Target, a DUF952 domain-containing protein from sordariomyceta: MTSSHPPMPPYIYKILPSAPESPMPAALAASDLDRADGFIHTSTASVIPTTSRLFFSAAPALWILKLSTTALARDGARCLWEGPQGCVHVYAADAGLVSLGAANVVDVMRFVRREEEPWEEVFGKEDARAWLVDA

Starting nanobody, numbered sequentially along the chain: DVQLVESGGGLVQPGGSLRLSCAASGDNFHFNGMGWYRQAPGKQRELVATITYEGVANYADSVKGRFTISRDNAKNTVYLQMNSLRPEDTAVYYCNAPTDSRFRGFQEYWGQGTLVTVSS

Modelled complex:
């Protein structure tokens, strides 16, 4: 047995509760949580509905960054499975945090929910499923 | 292990105020989000408010303008300031703190609840 985790997918995703700077800068400001933990919290496509429900259930809108794992690796970042399937933590090569920005963010999409609409329903729609690539 | 302990519930007259607190033990975690839910007798648990680690707050429509959620990240504590209380706010209030921890992955923690009774 080589691993209990799937191979690292070509894309992983970062959920933002507010719109990122546009156009995408060289470096986005790191979130206070990522700064406090010392790594970037990310999700695979399949985990996005769960992550959104758990951490952002009352939010009316979310912006999701699509990150290239190839681009992250090129800059020396280490994408690690450190929890249940779909929980990917991204570490910088050196001390500090990975810088997310134009070099590794390949797309951004905004998702909105109505008051009674759970995030799982939003992410179950065709446009969301087409955009959230798991392989 | 992580434990959430709510406090601040009690009996209050309509129009009154209460401040709920929820402290998390298990100091190795930063909670991605924290929130308050409530459950009245015979009803399903419903969302009241959530707040992100960065302080972005969101509210159920039924409490907007009357309740304020805040958090103190240094103390791993979330607060709910409840003003202009109404009899329909009577419920057991539960603290919720989901996390994405380095070695435990996704965990969702709930307190035991604190009773708020709004009655004349």
């Amino acid at each position: 047995m080589t691993s209990s985790h799937p191979p690292m997918p070509p894309y992983i995703y970062k959920i933002l509760p507010s719109a990122p700077e546009s156009p995408m800068p060289a470096a986005l400001a790191a979130s206070d949580l990522d700064r406090a933990d010392g790594f970037i919290h990310t999700s695979t496509a399949s985990v996005i509905p769960t992550t959104s429900r758990l951490f952002f259930s009352a939010a009316p809108a979310l912006w999701i960054l699509k990150l290239s794992t190839t681009a992250l690796a090129r800059d020396g970042a280490r994408c690690l499975w450190e929890g249940p399937q779909g929980c990917v933590h991204v570490y910088a090569a050196d001390a500090g945090l990975v810088s997310l920005g134009a070099a590794n963010v390949v797309d951004v999409m905004r998702f909105v929910r109505r008051e009674e609409e759970p995030w799982e329903e939003v992410f179950g729609k065709e446009d969301a499923r087409a955009w959230l690539v798991d392989a | 292990d992580v434990q959430l302990v709510e406090s601040g519930g009690g009996l209050v007259q309509p129009g009154g105020s209460l401040r709920l607190s929820c402290a998390a033990s298990g100091d190795n975690f930063h909670f991605n989000g924290m929130g308050w839910y409530r459950q009245a007798p015979g009803k399903q648990r419903e969302l009241v408010a959530t707040i992100t680690y960065e302080g972005v707050a969101n509210y159920a429509d039924s409490v907007k303008g009357r309740f304020t959620i805040s958090r103190d990240n240094a103390k791993n504590t979330v607060y709910l300031q409840m003003n202009s209380l109404r009899p329909e706010d009577t419920a057991v209030y539960y603290c919720n703190a989901p996390t994405d921890s380095r070695f435990r992955g996704f965990q969702e923690y709930w307190g035991q609840g604190t009773l708020v009774t709004v009655s004349s």

Every structure and outcome here comes from computational prediction, and none has been measured in an assay.

## Mutant 1: H30Y, N32E

Pairing H30Y with N32E in CDR1 sharply decreases predicted affinity. In the parent, His30 rests against the target's Ala36 and hydrogen-bonds to its Asp37, while Asn32 meets the target's Leu33 and Phe55. The mutant cannot be placed reliably. Losing the hydrogen bond or putting a charge against hydrophobic residues could each be responsible.

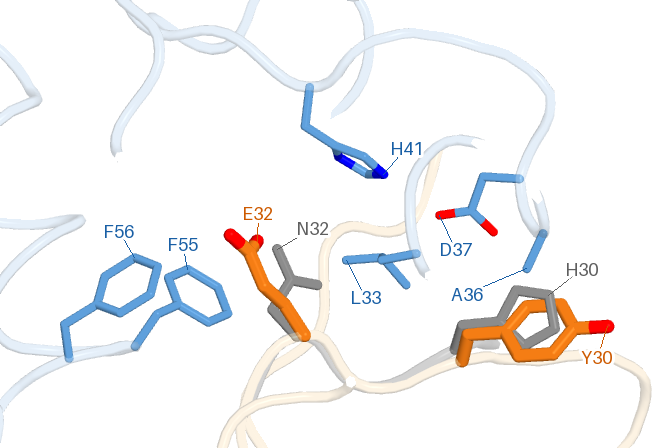
H30Y and N32E near the target's Leu33, Ala36, Asp37 and Phe55, with old side chains gray, new ones orange and target residues blue. In every panel, a dashed line is a polar contact in that particular model; the description keeps to bonds found in a majority of the models.

## Mutant 2: F106L

With F106L in CDR3, predicted affinity increases. Phe106 lies against the target's Val47, Thr50, Leu54 and Phe55. Leucine keeps the last two and trades the others for Thr51 and Cys87, suggesting that a smaller, branched hydrophobe fits this patch better than a flat ring. This mutant becomes the parent.

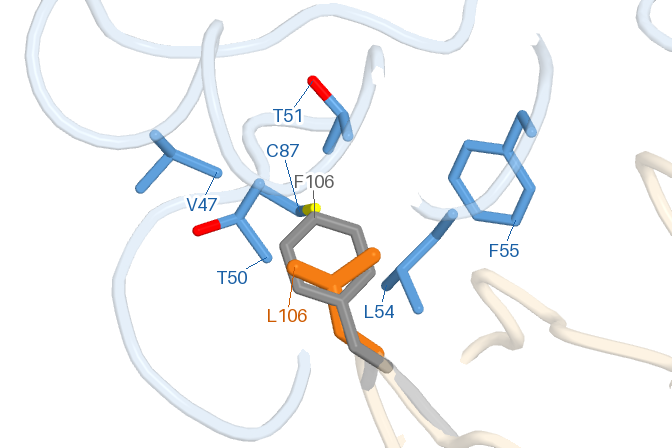
F106L among the target's Val47, Thr50, Thr51, Leu54, Phe55 and Cys87.

## Mutant 3: Y59F

Y59F in CDR2 leaves predicted affinity essentially unchanged. Either ring only grazes the target's Ala58 and Glu115, so the hydroxyl seems to contribute little. A hydrogen bond appears between the binder's Leu106 backbone and the target's Gln85, without evident benefit. The parent stays.

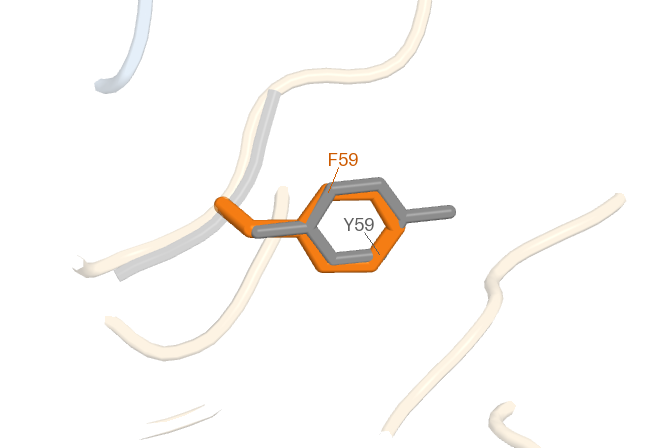
Y59F, with no target residue close enough to draw.

## Mutant 4: T50I, E54D

Predicted affinity increases when CDR2 takes T50I and E54D. The binder's Thr50 sits against the target's Ala58, whereas isoleucine lightly brushes the stretch from Leu54 to Ala58. The binder's Asp54 keeps the glutamate's hydrogen bonds to the backbone of target Asp32 and Leu33 and adds contact with Ser31, though it lies near the like charge of Asp32. Either the added hydrophobic surface or the shorter acid might help. Both mutations are carried forward.

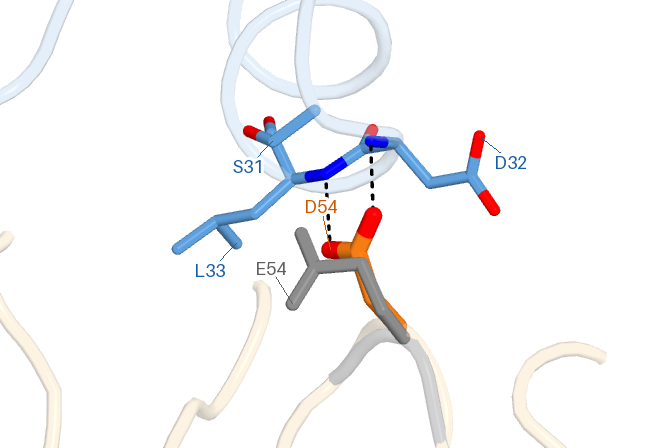
E54D beside the target's Ser31, Asp32 and Leu33.

## Mutant 5: F103T

F103T in CDR3 makes no appreciable difference to predicted affinity. Neither phenylalanine nor threonine keeps a lasting contact with the target, which probably explains the tolerance. The mutation is not retained.

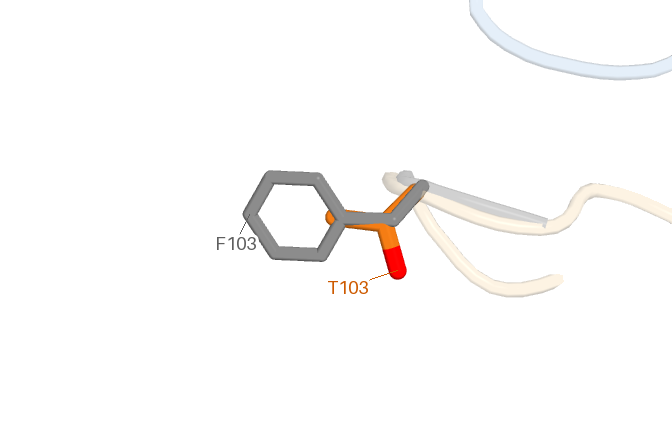
F103T, with no target residue within drawing range.

## Mutant 6: T52W, Y53R

The CDR2 mutations T52W and Y53R bring a large decrease in predicted affinity. The parent's Thr52 touches the target's Phe56, and Tyr53 lies across the target's Asp32, Leu33 and Ala36. No dependable complex emerges for the mutant. Tryptophan may be too bulky, and arginine, despite the nearby acid, may replace the ring's packing poorly.

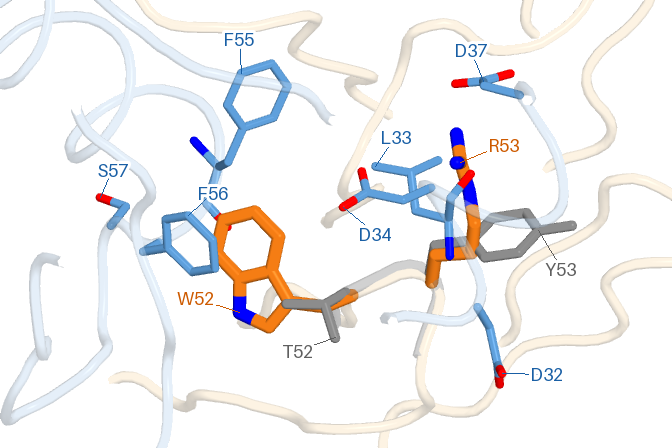
T52W and Y53R overlaid on the parent's pose, near the target's Asp32, Leu33, Phe55 and Phe56.

## Mutant 7: G33R

On its own, G33R in CDR1 decreases predicted affinity steeply. The binder's Gly33 just reaches the target's Leu54 and Phe55, and with arginine the binding arrangement becomes uncertain. A long, charged side chain probably finds neither room nor a partner against these hydrophobic residues.

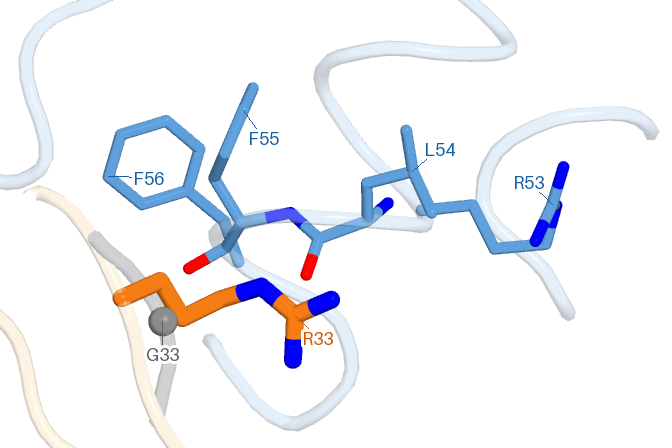
G33R overlaid on the parent's pose, beside the target's Arg53, Leu54, Phe55 and Phe56.

## Mutant 8: G105S

After G105S in CDR3, predicted affinity decreases markedly. Gly105 skims the target's Glu82, Gly83 and Pro84, while serine skims only Pro84. The binder's Arg102 loses its salt bridge to Glu82 and Leu106 loses the target's Thr51, although Ile50 gains contact with Phe55. These losses suggest that the loop needs glycine's small size or backbone freedom to position its neighbours.

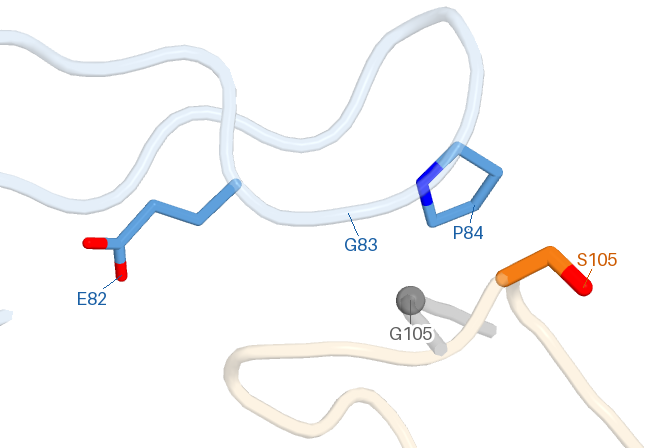
G105S next to the target's Glu82, Gly83 and Pro84.

## Mutant 9: G33A, Y59F

Combining G33A in CDR1 with Y59F in CDR2 increases predicted affinity. Alanine turns glycine's faint contact into proper packing against the target's Phe55, while binder position 59 still only grazes Ala58. Since Y59F alone was neutral in an earlier parent, G33A is the likelier cause, perhaps because a methyl group fills a gap too small for arginine. Both mutations enter the parent.

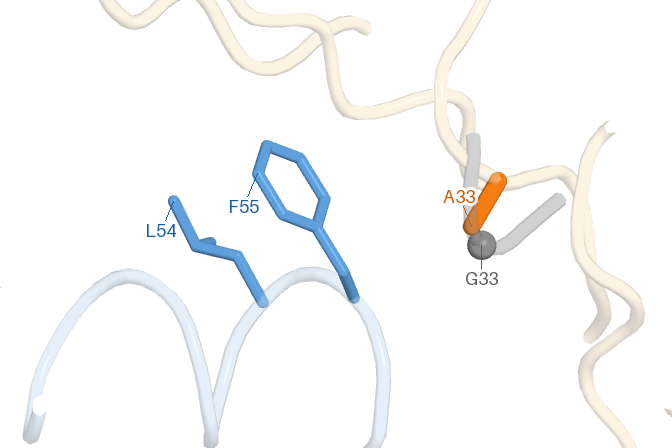
G33A against the target's Leu54 and Phe55.

## Mutant 10: N32K, D54P

N32K in CDR1 together with D54P in CDR2 decreases predicted affinity greatly, and the mutant has no well-defined placement. Lysine brings a charge to where the binder's Asn32 meets the target's Leu33 and Phe55. Proline removes the carboxylate from a position that hydrogen-bonds to the backbone of target Asp32 and Leu33, and may also distort the loop. Either could account for the loss.

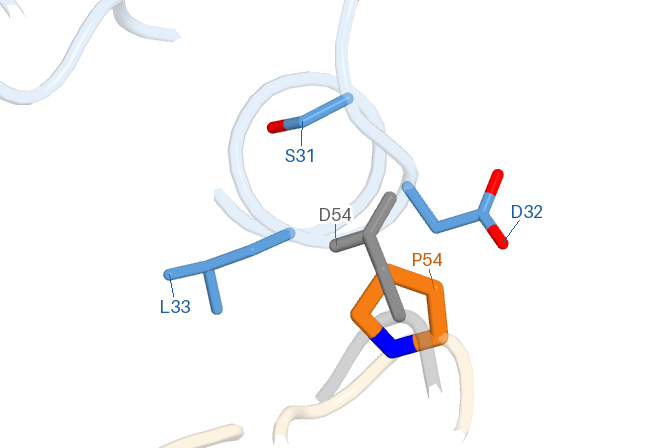
D54P overlaid on the parent's pose, by the target's Ser31, Asp32 and Leu33.

## Mutant 11: D100N, G105M

Predicted affinity decreases substantially with D100N and G105M in CDR3. The parent's Asp100 hydrogen-bonds to the target's His41 and His89 and touches Cys87, while Gly105 lies lightly against Glu82, Gly83 and Gln85. In the mutant the binder shifts, and neither new residue holds a contact. Its Arg102 also loses the target's Phe39 and Tyr91, and Leu106 loses Thr51. The histidines may prefer a charged partner, but serine was already harmful at position 105, so methionine alone might explain this.

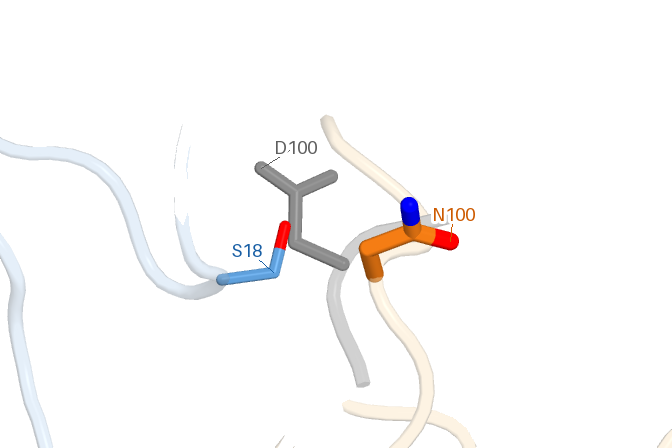
D100N, with the parent overlaid on the mutant's pose and the target's Ser18 drawn.

## Mutant 12: L106T

The single CDR3 mutation L106T causes a steep decrease in predicted affinity. Leu106 nestles among the target's Thr51, Leu54, Phe55, Gln85 and Cys87, and its backbone hydrogen-bonds to Gln85. With threonine, no trustworthy pose is found. It is probably too short and polar for a patch that accepts phenylalanine and favors leucine.

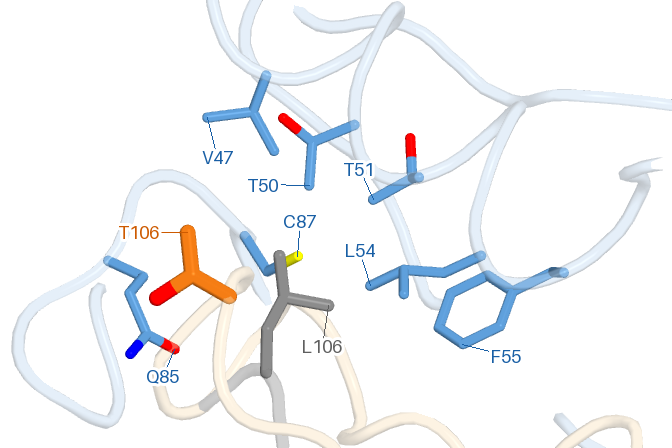
L106T overlaid on the parent's pose, among the target's Thr51, Leu54, Phe55, Gln85 and Cys87.

## Mutant 13: A33F, S101R

With A33F in CDR1 and S101R in CDR3, predicted affinity decreases heavily. Phenylalanine keeps alanine's contact with the target's Phe55 and adds Phe56, while arginine, like serine, only brushes Glu82 and His89. The binder's Phe103 gains contact with Glu82, but its Leu47, Thr52 and Val56 lose the target's Ser57, Phe56 and Pro17, respectively. The larger ring may wedge this side of the interface apart, though an effect of S101R cannot be excluded.

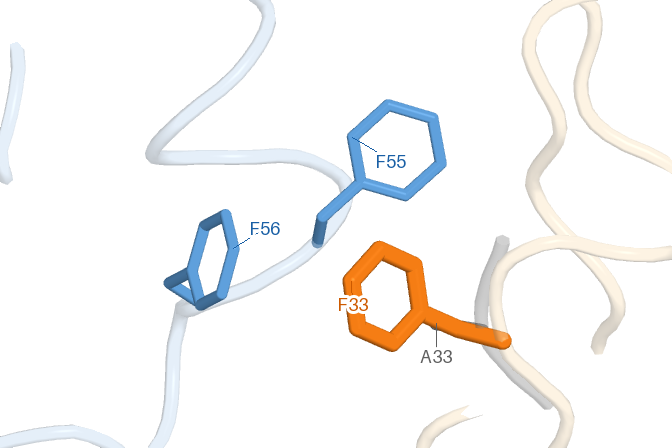
A33F beside the target's Phe55 and Phe56.

## Mutant 14: I50L, P98R

I50L in CDR2 and P98R in CDR3 together decrease predicted affinity by a wide margin, leaving the pose unresolved. The parent's Ile50 makes only glancing contacts with the target's Leu54, Phe55, Ser57 and Ala58, whereas Pro98 sits against Leu54 and Phe55. Replacing a compact, rigid ring with a long cation looks unsuitable there, but leucine may contribute too.

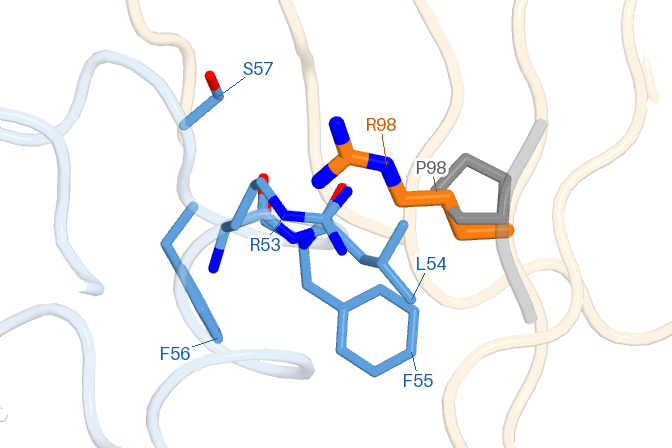
P98R overlaid on the parent's pose, near the target's Arg53, Leu54 and Phe55.

## Mutant 15: I50L, N58L

A large decrease in predicted affinity follows I50L and N58L in CDR2. The parent's Asn58 rests on the target's Ala58 and Ala59, beside the stretch that Ile50 skims. The mutant cannot be positioned with any certainty, and these contacts do not explain why. I50L is shared with the previous mutant, which makes it suspect, but it is never tested alone.

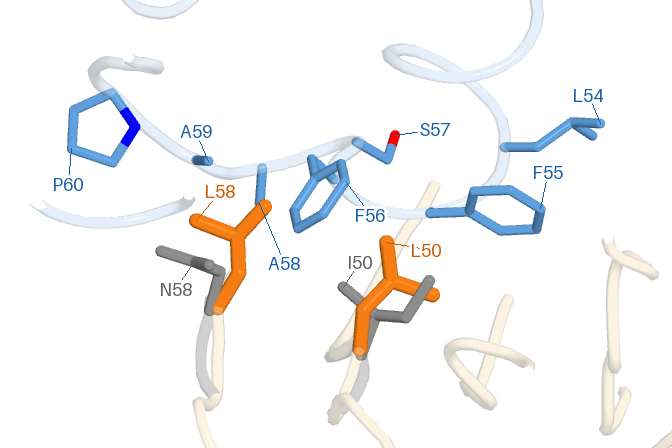
I50L and N58L overlaid on the parent's pose, along the target's Leu54 to Pro60.

## Mutant 16: D54T, D100K

Introducing D54T in CDR2 and D100K in CDR3 strongly decreases predicted affinity, and no convincing complex results. Threonine may not reproduce the hydrogen bonds from the binder's Asp54 to the backbone of target Asp32 and Leu33. Lysine reverses the charge facing the target's His41 and His89. Two polar anchors change at once, so their effects cannot be separated.

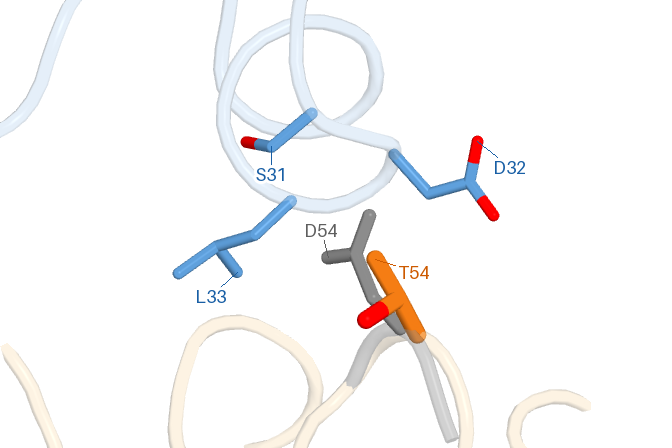
D54T overlaid on the parent's pose, next to the target's Ser31, Asp32 and Leu33.

## The best design

Mutant 9 is the best overall, carrying G33A, T50I, E54D, Y59F and F106L. Its predicted affinity is far higher than the starting nanobody's, and its interface is modelled with confidence.

Final sequence: DVQLVESGGGLVQPGGSLRLSCAASGDNFHFNAMGWYRQAPGKQRELVAIITYDGVANFADSVKGRFTISRDNAKNTVYLQMNSLRPEDTAVYYCNAPTDSRFRGLQEYWGQGTLVTVSS

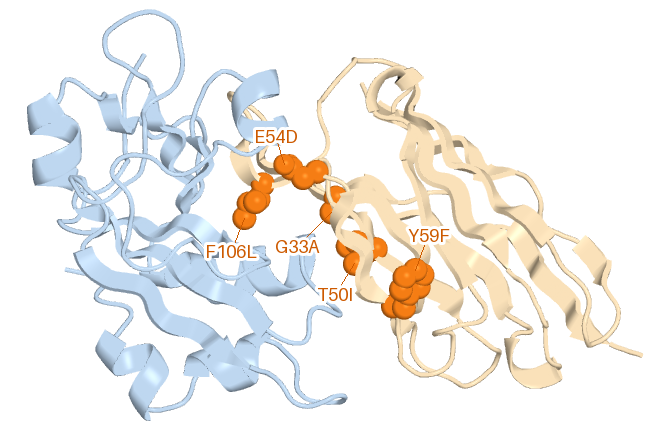
The whole final complex, with the target pale blue, the binder pale orange and side chains that differ from the start as orange spheres.

## What the predictions favor

The predictions favor compact, uncharged side chains around the target's Leu54 and Phe55: leucine at binder position 106 and alanine at 33, alongside Asn32 and Pro98. In CDR2, they favor Ile50 and Asp54 as a pair, with Thr52 and Tyr53 retained against the target's Phe56 and Leu33.

Polar anchors surround this core. The binder's His30 bonds to target Asp37, Asp54 to the backbone of Asp32 and Leu33, Asp100 to His41 and His89, and Arg102 to Glu82 and Tyr91. Glycine at binder position 105 appears to support the CDR3 contacts, while positions 59 and 103 tolerate the changes tried.

The clearest things to avoid in the binder are arginine at 33, serine at 105 and threonine at 106. Charges at 32 or 98, large rings at 33 or 52, leucine at 50 or 58, and loss of the acids at 54 or 100 also look unfavorable, though that evidence comes only from paired mutations.